Scientist: What surface does this nanobody cover on the lipocalin-like domain-containing protein from Hanstruepera?

Target: MKVLLSLFFTFVVISAYSQNIAIEGTYEFKLATSNAVIEDILILNADGTFTFHEYDKHEGGVPPERNTFGKGKWKLENQIVTFLVSESDIVEKYTLDFNNSKARFIVKSPRDKSDKVVPTSLKFFKSDVFWIVKRNFIKK

Starting binder: QVQLVESGGGLVQPRGSLRLSCAASGFTFSNSTMSWYRQAPGKEREMVSTITRWGKPINYSDSVKGRFTISRDNAKNTVYLHMNSLKPEDTAVYYCNAESLRGEPWGQGTQVTVSS

Computed backbone of the complex, before any changes:
Amino acid sequence: MKVLLSLFFTFVVISAYSQNIAIEGTYEFKLATSNAVIEDILILNADGTFTFHEYDKHEGGVPPERNTFGKGKWKLENQIVTFLVSESDIVEKYTLDFNNSKARFIVKSPRDKSDKVVPTSLKFFKSDVFWIVKRNFIKK
Amino acid sequence: QVQLVESGGGLVQPRGSLRLSCAASGFTFSNSTMSWYRQAPGKEREMVSTITRWGKPINYSDSVKGRFTISRDNAKNTVYLHMNSLKPEDTAVYYCNAESLRGEPWGQGTQVTVSS
């Protein structure tokens, strides 16, 4: 009897954590035009950390190819992700400072029983890194 | 409009010193990681040093470690490069930039020439 109750509580806990894990993962933004390529990878880790990498190549750029990196912590509150960057996060190649950047977590509502496809995504709406604003990062 | 205005370059003898300044406007300077770059004739532009928004220097290139010091004054929207023990190999045009700007725009730079 005690073993069965323990297994039941374990299943409930795993189920709840699985829903929270739905936000963490790898998110991508890609743009290709006649004179530019942008490939962004944003990784939200379960431990509350994030990493960001942008590859960009621009015709006539100085330099023509760039790789830009950032890292720090993230938190989710009311479907808004806030990025937090401390002094220790700006180190080595990780020079891009996303502190207080905000993205909306977009996901199909659990109450929406339709066949509508809503890709899980993060859409930036606030940042001092102004070129990230309005970018929609699609979860892989 | 973003502007970056470098100044303080000049002709100097070996083992001399210079202080470069970069006045910045058109973006939130105090929240930005700032870097100095340099470009010698016929060479690619290279990073020299970086400074965090808290004023912590990072990423001095090996060729300048111990000789150059990056600093900033957020009240003046200015980043500095204090160059000591200058060598002919330090001859270049020096540029500042912010990581949040994707390296564009660039300023005109300031020429540093160390006589041989």
């Amino acid at each position: 009897m005690k073993v069965l109750l323990s297994l039941f509580f374990t299943f409930v806990v795993i189920s709840a954590y699985s829903q929270n894990i739905a936000i963490e993962g790898t998110y991508e933004f890609k743009l290709a035009t006649s004179n530019a390529v942008i490939e962004d990878i944003l990784i939200l880790n379960a431990d509350g950390t994030f990493t960001f990498h942008e590859y960009d190549k621009h015709e006539g750029g100085v330099p023509p190819e760039r790789n830009t990196f950032g890292k720090g912590k993230w938190k989710l509150e009311n479907q808004i992700v806030t990025f937090l960057v401390s002094e220790s996060d700006i180190v080595e190649k990780y020079t891009l400072d996303f502190n207080n950047s905000k993205a909306r977590f977009i996901v199909k509502s659990p109450r929406d029983k339709s066949d509508k496809v809503v890709p899980t995504s993060l859409k930036f709406f606030k940042s001092d890194v102004f070129w990230i604003v309005k970018r929609n990062f699609i979860k892989k | 409009q973003v502007q970056l205005v470098e100044s303080g370059g000049g002709l100097v003898q070996p083992r001399g010193s210079l202080r470069l300044s970069c006045a910045a406007s058109g973006f939130t300077f105090s929240n930005s990681t700032m870097s100095w770059y340099r470009q010698a004739p016929g060479k690619e532009r290279e990073m020299v040093s970086t400074i965090t928004r808290w004023g912590k220097p990072i990423n001095y290139s090996d060729s300048v470690k111990g000789r150059f010091t990056i600093s900033r004054d957020n009240a003046k929207n200015t980043v500095y490069l204090h160059m000591n023990s200058l060598k002919p190999e330090d001859t270049a045009v020096y540029y500042c930039n912010a990581e949040s700007l994707r390296g564009e725009p660039w300023g005109q730079g300031t020429q540093v020439t160390v006589s041989s």

Colleague: Mostly loops, with some helix and strand, where acidic and hydrophobic side chains mix. All structures and shifts in binding here come from computation, not experiment.

Scientist: What does Arg102Ala do in the binder's CDR3?

Colleague: The mutant ranks about level, so the parent sequence stays. Alanine still touches target Trp131 and keeps the backbone hydrogen bond to Arg66. Losing the salt bridge to target Glu54 may be offset by less repulsion from Arg135.

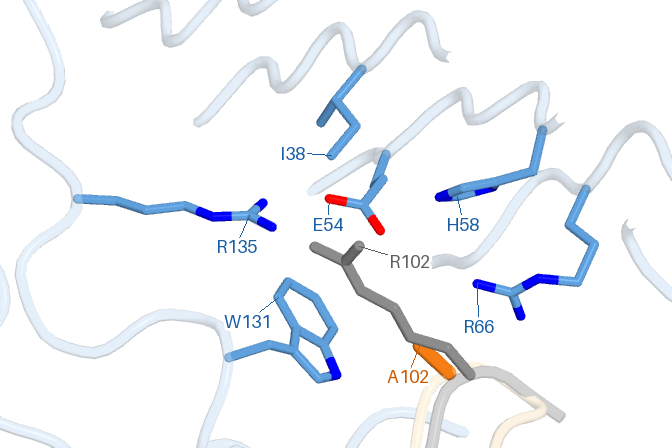
Arg102Ala, with the old side chain gray, the new one orange, and target residues including Glu54, Trp131 and Arg135 blue. These views use one predicted model apiece and draw its polar contacts as dashes; a bond that most other predictions lack is treated as absent in the text.

Scientist: And Glu104Leu, in the same loop?

Colleague: Computed binding hardly moves, and glutamate stays. It only grazes target Val62, while leucine only grazes Phe130.

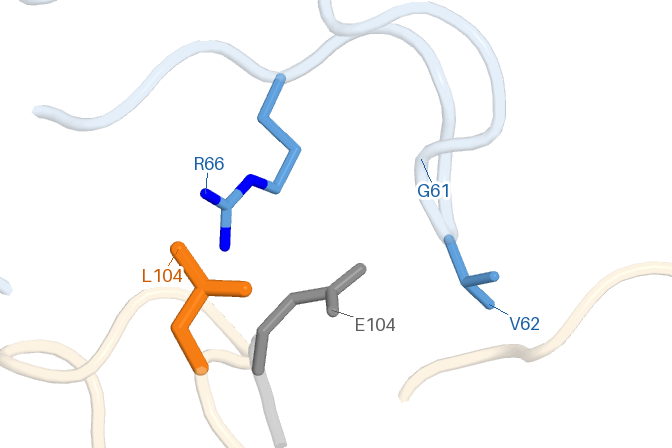
Glu104Leu beside target Gly61, Val62 and Arg66.

Scientist: How about Thr52Trp in CDR2?

Colleague: It scores far below the parent sequence. Threonine rests against target Ile90, and tryptophan may be too bulky there, though no reliable pose emerges to show it.

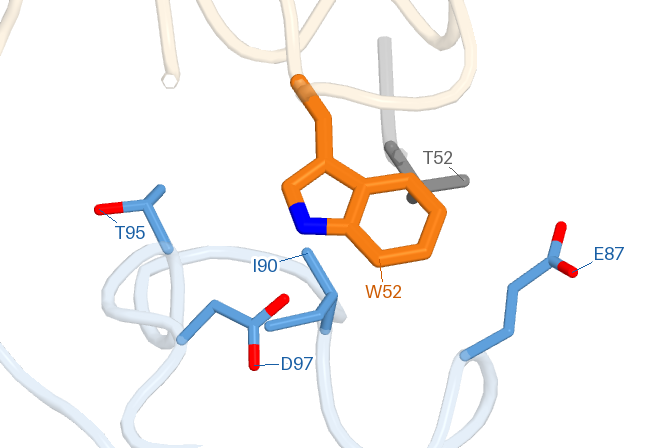
Thr52Trp with target Glu87, Ile90, Thr95 and Asp97.

Scientist: What if Asn31Tyr in CDR1 joins Ser100Lys and Arg102Ser in CDR3?

Colleague: Computed binding drops steeply. The original residues hydrogen-bond to target Asp128, Trp131 and Arg66, respectively. The mutant cannot be placed with confidence, and no single substitution can be blamed.

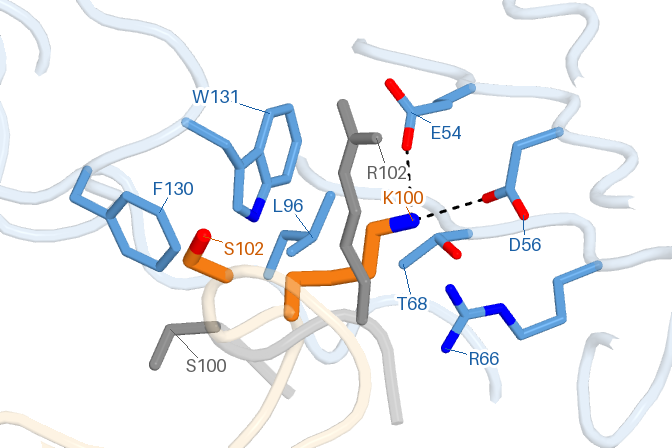
Ser100Lys and Arg102Ser near target Glu54, Arg66 and Trp131.

Scientist: And Thr33Trp in CDR1, with Arg102Tyr and Gly103Phe?

Colleague: That ranks far lower. Tryptophan reaches target Ile90, Thr95 and Asp97, and tyrosine hydrogen-bonds to Glu54. But binder Thr52 and Ile58 leave target Ile90, and binder Asn59 loses its bond to the target's Glu92 backbone, suggesting that the added bulk displaces CDR2.

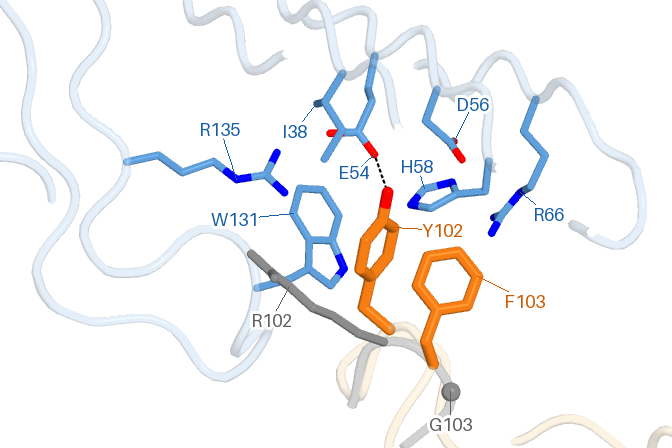
Arg102Tyr and Gly103Phe near target Glu54, His58 and Trp131, with the old binder laid onto the new pose.

Scientist: What about Arg102Gly alone?

Colleague: Computed binding goes down sharply. Unlike alanine, glycine loses the packing against target Trp131, and binder Ser100 lets go of target Val129 and Trp131. In this particular sequence, glycine may loosen the loop.

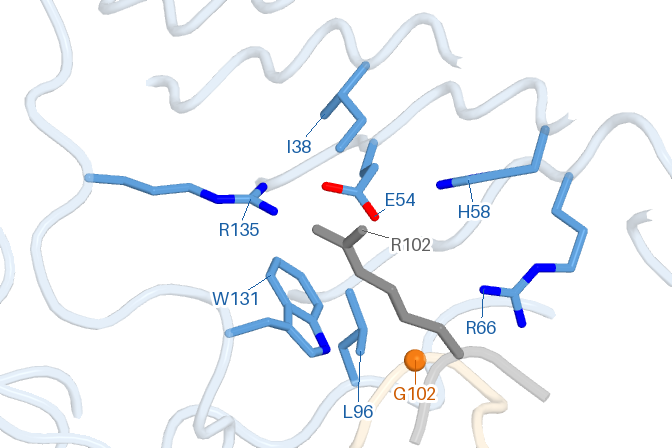
Arg102Gly among target Glu54, Arg66 and Trp131.

Scientist: How does Glu104Tyr fare?

Colleague: It ranks higher and becomes the parent sequence. Tyrosine lies against target Phe130, which leucine only brushed, so aromatic packing plausibly helps. Binder Thr33 also switches its hydrogen bond from the target's Thr95 backbone to Asp97. Binder Glu99 gains bonds to target Leu96 and Trp131, while binder Ser100 and Arg102 lose their backbone bonds to Trp131 and Arg66.

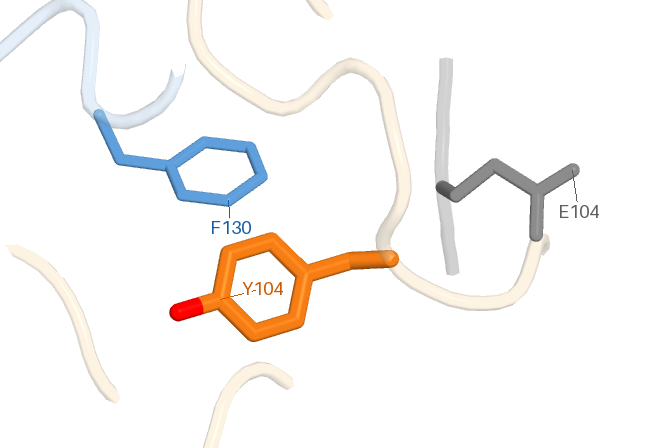
Glu104Tyr and target Phe130, with the old binder laid onto the new pose.

Scientist: And Leu101Trp in CDR3?

Colleague: This mutant scores below the parent sequence. Tryptophan meets target Phe130 more fully than leucine, but binder Thr33 and Glu99 lose their new hydrogen bonds, perhaps because the large ring shifts the loop.

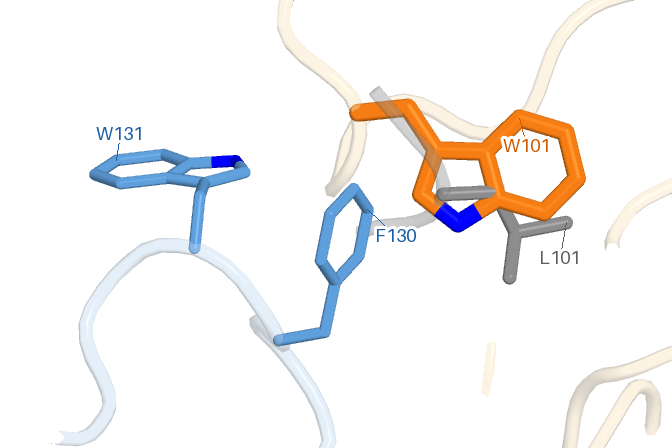
Leu101Trp beside target Phe130 and Trp131.

Scientist: What comes of Asn31Asp and Leu101Phe, with Arg53Trp in CDR2?

Colleague: A much lower rank, and no dependable pose. Binder Arg53 normally forms a salt bridge with target Asp97 and bonds to the Val85 backbone. Removing that charge while putting an acid beside target Asp128 probably suits this acidic patch poorly.

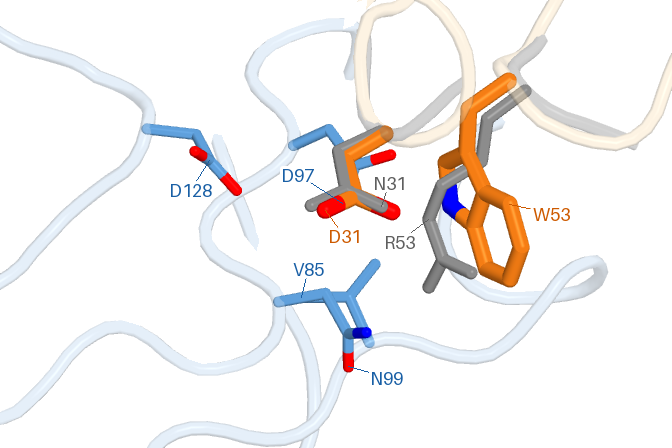
Arg53Trp and Asn31Asp near target Val85, Asp97, Asn99 and Asp128, with the mutant laid onto the earlier design's pose.

Scientist: Take Thr33Leu, Glu99Asn and Tyr104Glu together.

Colleague: Computed binding falls a long way. Leucine touches target Thr95 but cannot hydrogen-bond to Asp97, the shorter asparagine loses glutamate's bonds, and binder position 104 now only skims target Phe130. These costs cannot be separated.

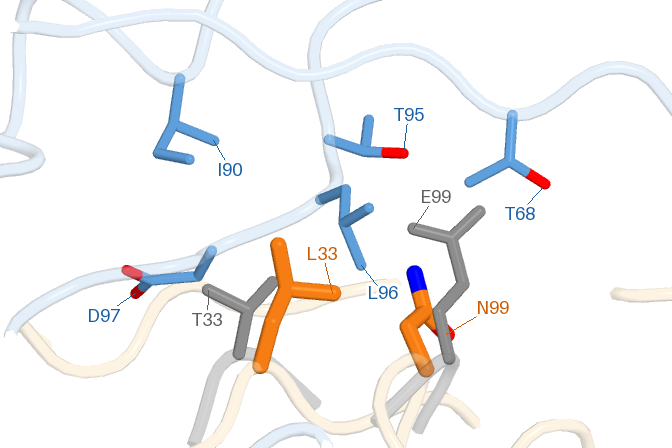
Glu99Asn and Thr33Leu with target Thr95, Leu96 and Asp97.

Scientist: And Thr28Ile in CDR1, with Ser100Gly and Leu101Phe?

Colleague: They score far below the parent sequence. Binder position 28 remains peripheral, and phenylalanine settles against target Phe130. However, glycine gives up serine's contact with target Val129 and its backbone pairing with Phe130, while binder Thr33 and Glu99 lose hydrogen bonds.

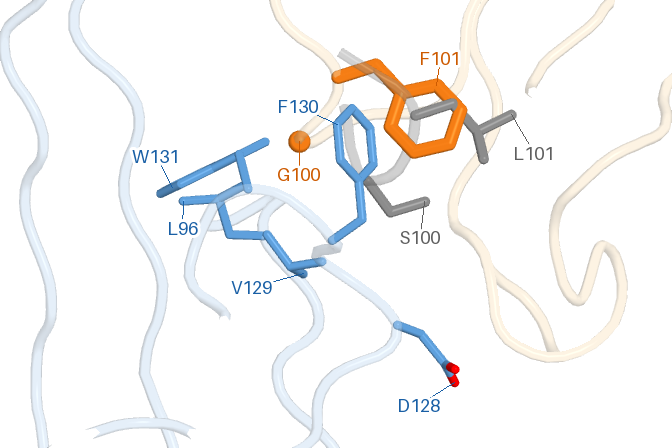
Ser100Gly and Leu101Phe near target Val129, Phe130 and Trp131.

Scientist: What does Leu101Thr do?

Colleague: The rank is essentially unchanged, so leucine stays. Threonine gains packing against target Phe130 as binder Tyr104 loses it, possibly an even trade.

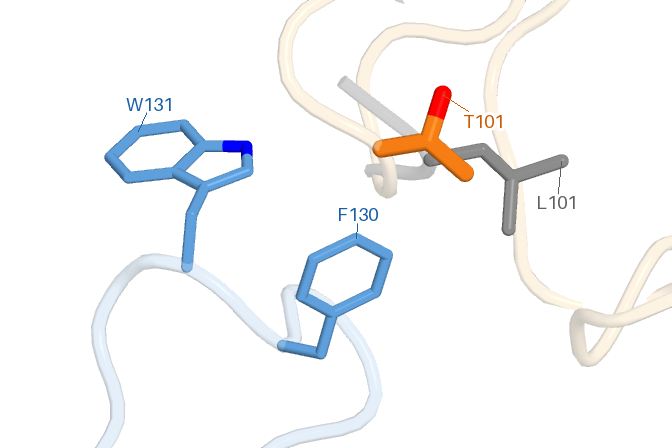
Leu101Thr beside target Phe130 and Trp131.

Scientist: How about Asn31Arg and Arg102Val, with Trp54Leu in CDR2?

Colleague: Computed binding plunges. The mutant lacks the ring that covers target Ser86 and Glu87, the asparagine bonded to Asp128, and the arginine paired with Glu54 and Asp56. Without a trustworthy pose, what the replacements do is unknown.

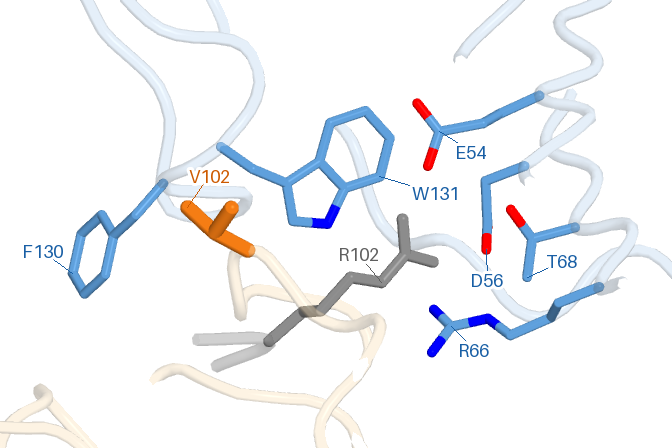
Arg102Val among target Glu54, Asp56, Arg66 and Trp131.

Scientist: And Arg53Ile, Leu101Ile and Tyr104Asn?

Colleague: That mutant ranks far lower, and its placement is uncertain. Losing the salt bridge to target Asp97 and the ring against Phe130 could both contribute.

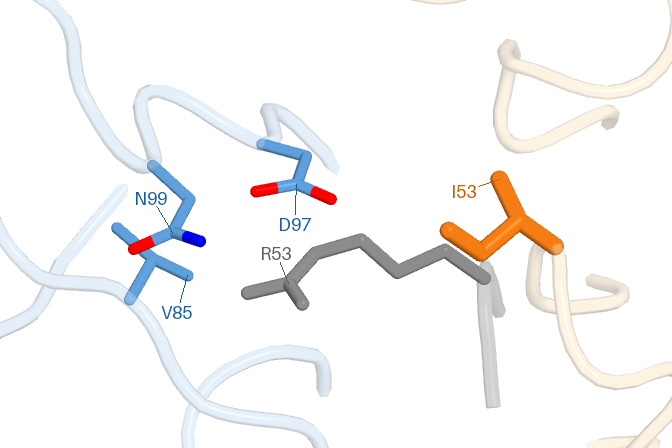
Arg53Ile with target Val85, Asp97 and Asn99.

Scientist: What happens with Thr28Asn, Asn31Ile and Ser100Lys?

Colleague: Computed binding goes down markedly. Binder Asn28 makes no lasting contact, and isoleucine touches target Asp128 without the former hydrogen bond. Lysine lies along target Asp128 and Val129, but the backbone pairing with Phe130 disappears, as do bonds from binder Thr33 and Glu99.

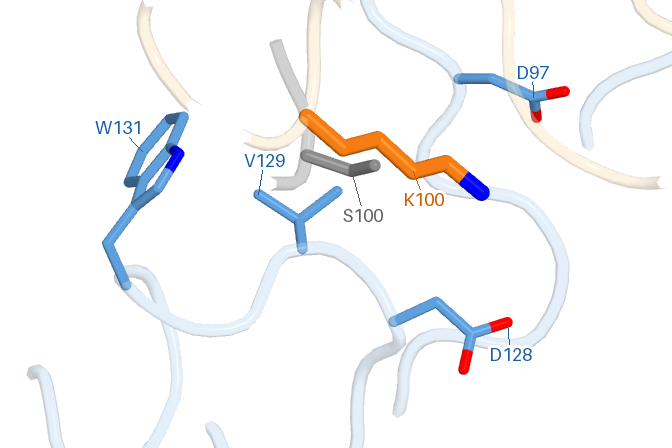
Ser100Lys near target Asp128, Val129 and Trp131.

Scientist: And Thr33Met, Ser100Thr and Tyr104Leu?

Colleague: The combination ranks lower. Methionine trades the bond to target Asp97 for packing against Ile90 and Thr95. Threonine keeps contact with target Val129 but loses the backbone pairing with Phe130, and leucine finds no stable partner.

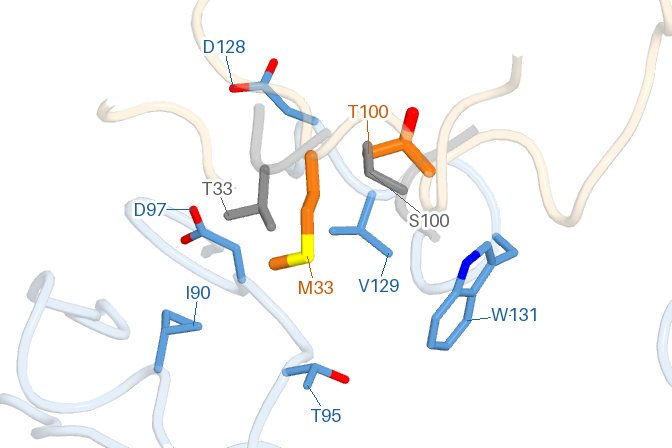
Ser100Thr and Thr33Met with target Ile90, Thr95, Asp128 and Val129.

Scientist: What about Thr52Ser, Arg102Gly and Tyr104Glu?

Colleague: Computed binding goes up, and all three are kept. Serine still sits against target Ile90, glycine bonds through its backbone to Arg66, and glutamate leaves Phe130. Binder Thr33 returns from target Asp97 to Thr95, and framework Arg45 regains target Val62. Removing arginine costs salt bridges but may ease repulsion from target Arg66. The contacts do not fully explain the gain: Arg102Gly alone is very costly in the starting binder, and this mutant differs from that one only by Thr52Ser. So serine helps in this background, perhaps by allowing a closer fit.

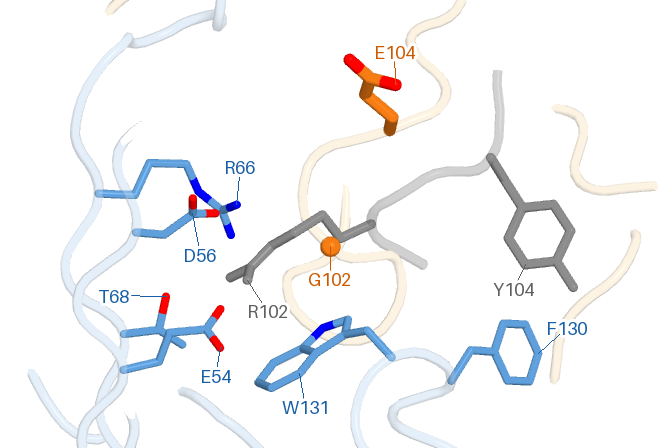
Arg102Gly and Tyr104Glu near target Glu54, Arg66, Phe130 and Trp131.

Scientist: Which design is best overall?

Colleague: That one, which ranks far above the start and has a confidently predicted interface. With binder position 104 back to glutamate, its net substitutions are Thr52Ser and Arg102Gly.

Final binder: QVQLVESGGGLVQPRGSLRLSCAASGFTFSNSTMSWYRQAPGKEREMVSTISRWGKPINYSDSVKGRFTISRDNAKNTVYLHMNSLKPEDTAVYYCNAESLGGEPWGQGTQVTVSS

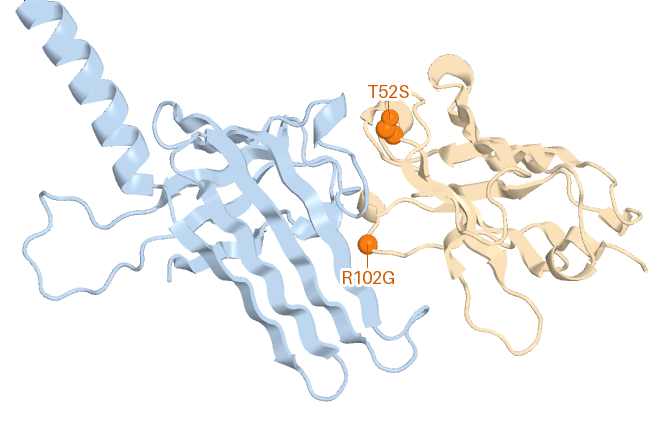
The final complex, with the target pale blue, the binder pale orange, and Thr52Ser and Arg102Gly marked by orange spheres.

Scientist: So what does this target want from a binder?

Colleague: The predictions favor polar partners for its acids and exposed backbone: binder Asn31 for target Asp128, Arg53 for Asp97, Asn59 for Glu92, and Thr33 and Glu99 around Thr95 and Leu96. Binder Ser100 pairs with the backbone of target Phe130, while binder Trp54 covers target Ser86 and Glu87, and binder Ile58 covers target Ile90. Those preferences rest on modelled contacts and combined substitutions, so their individual weights are uncertain.

They also favor a small side chain at binder position 52, with glycine at 102 favored only alongside Ser52. Leucine or threonine serves at 101, and tyrosine at 104 helps in one background without being essential. Avoid tryptophan at 52 or 101, and be wary of bulk that adds packing at the expense of the hydrogen bonds from binder Thr33, Asn59 and Glu99.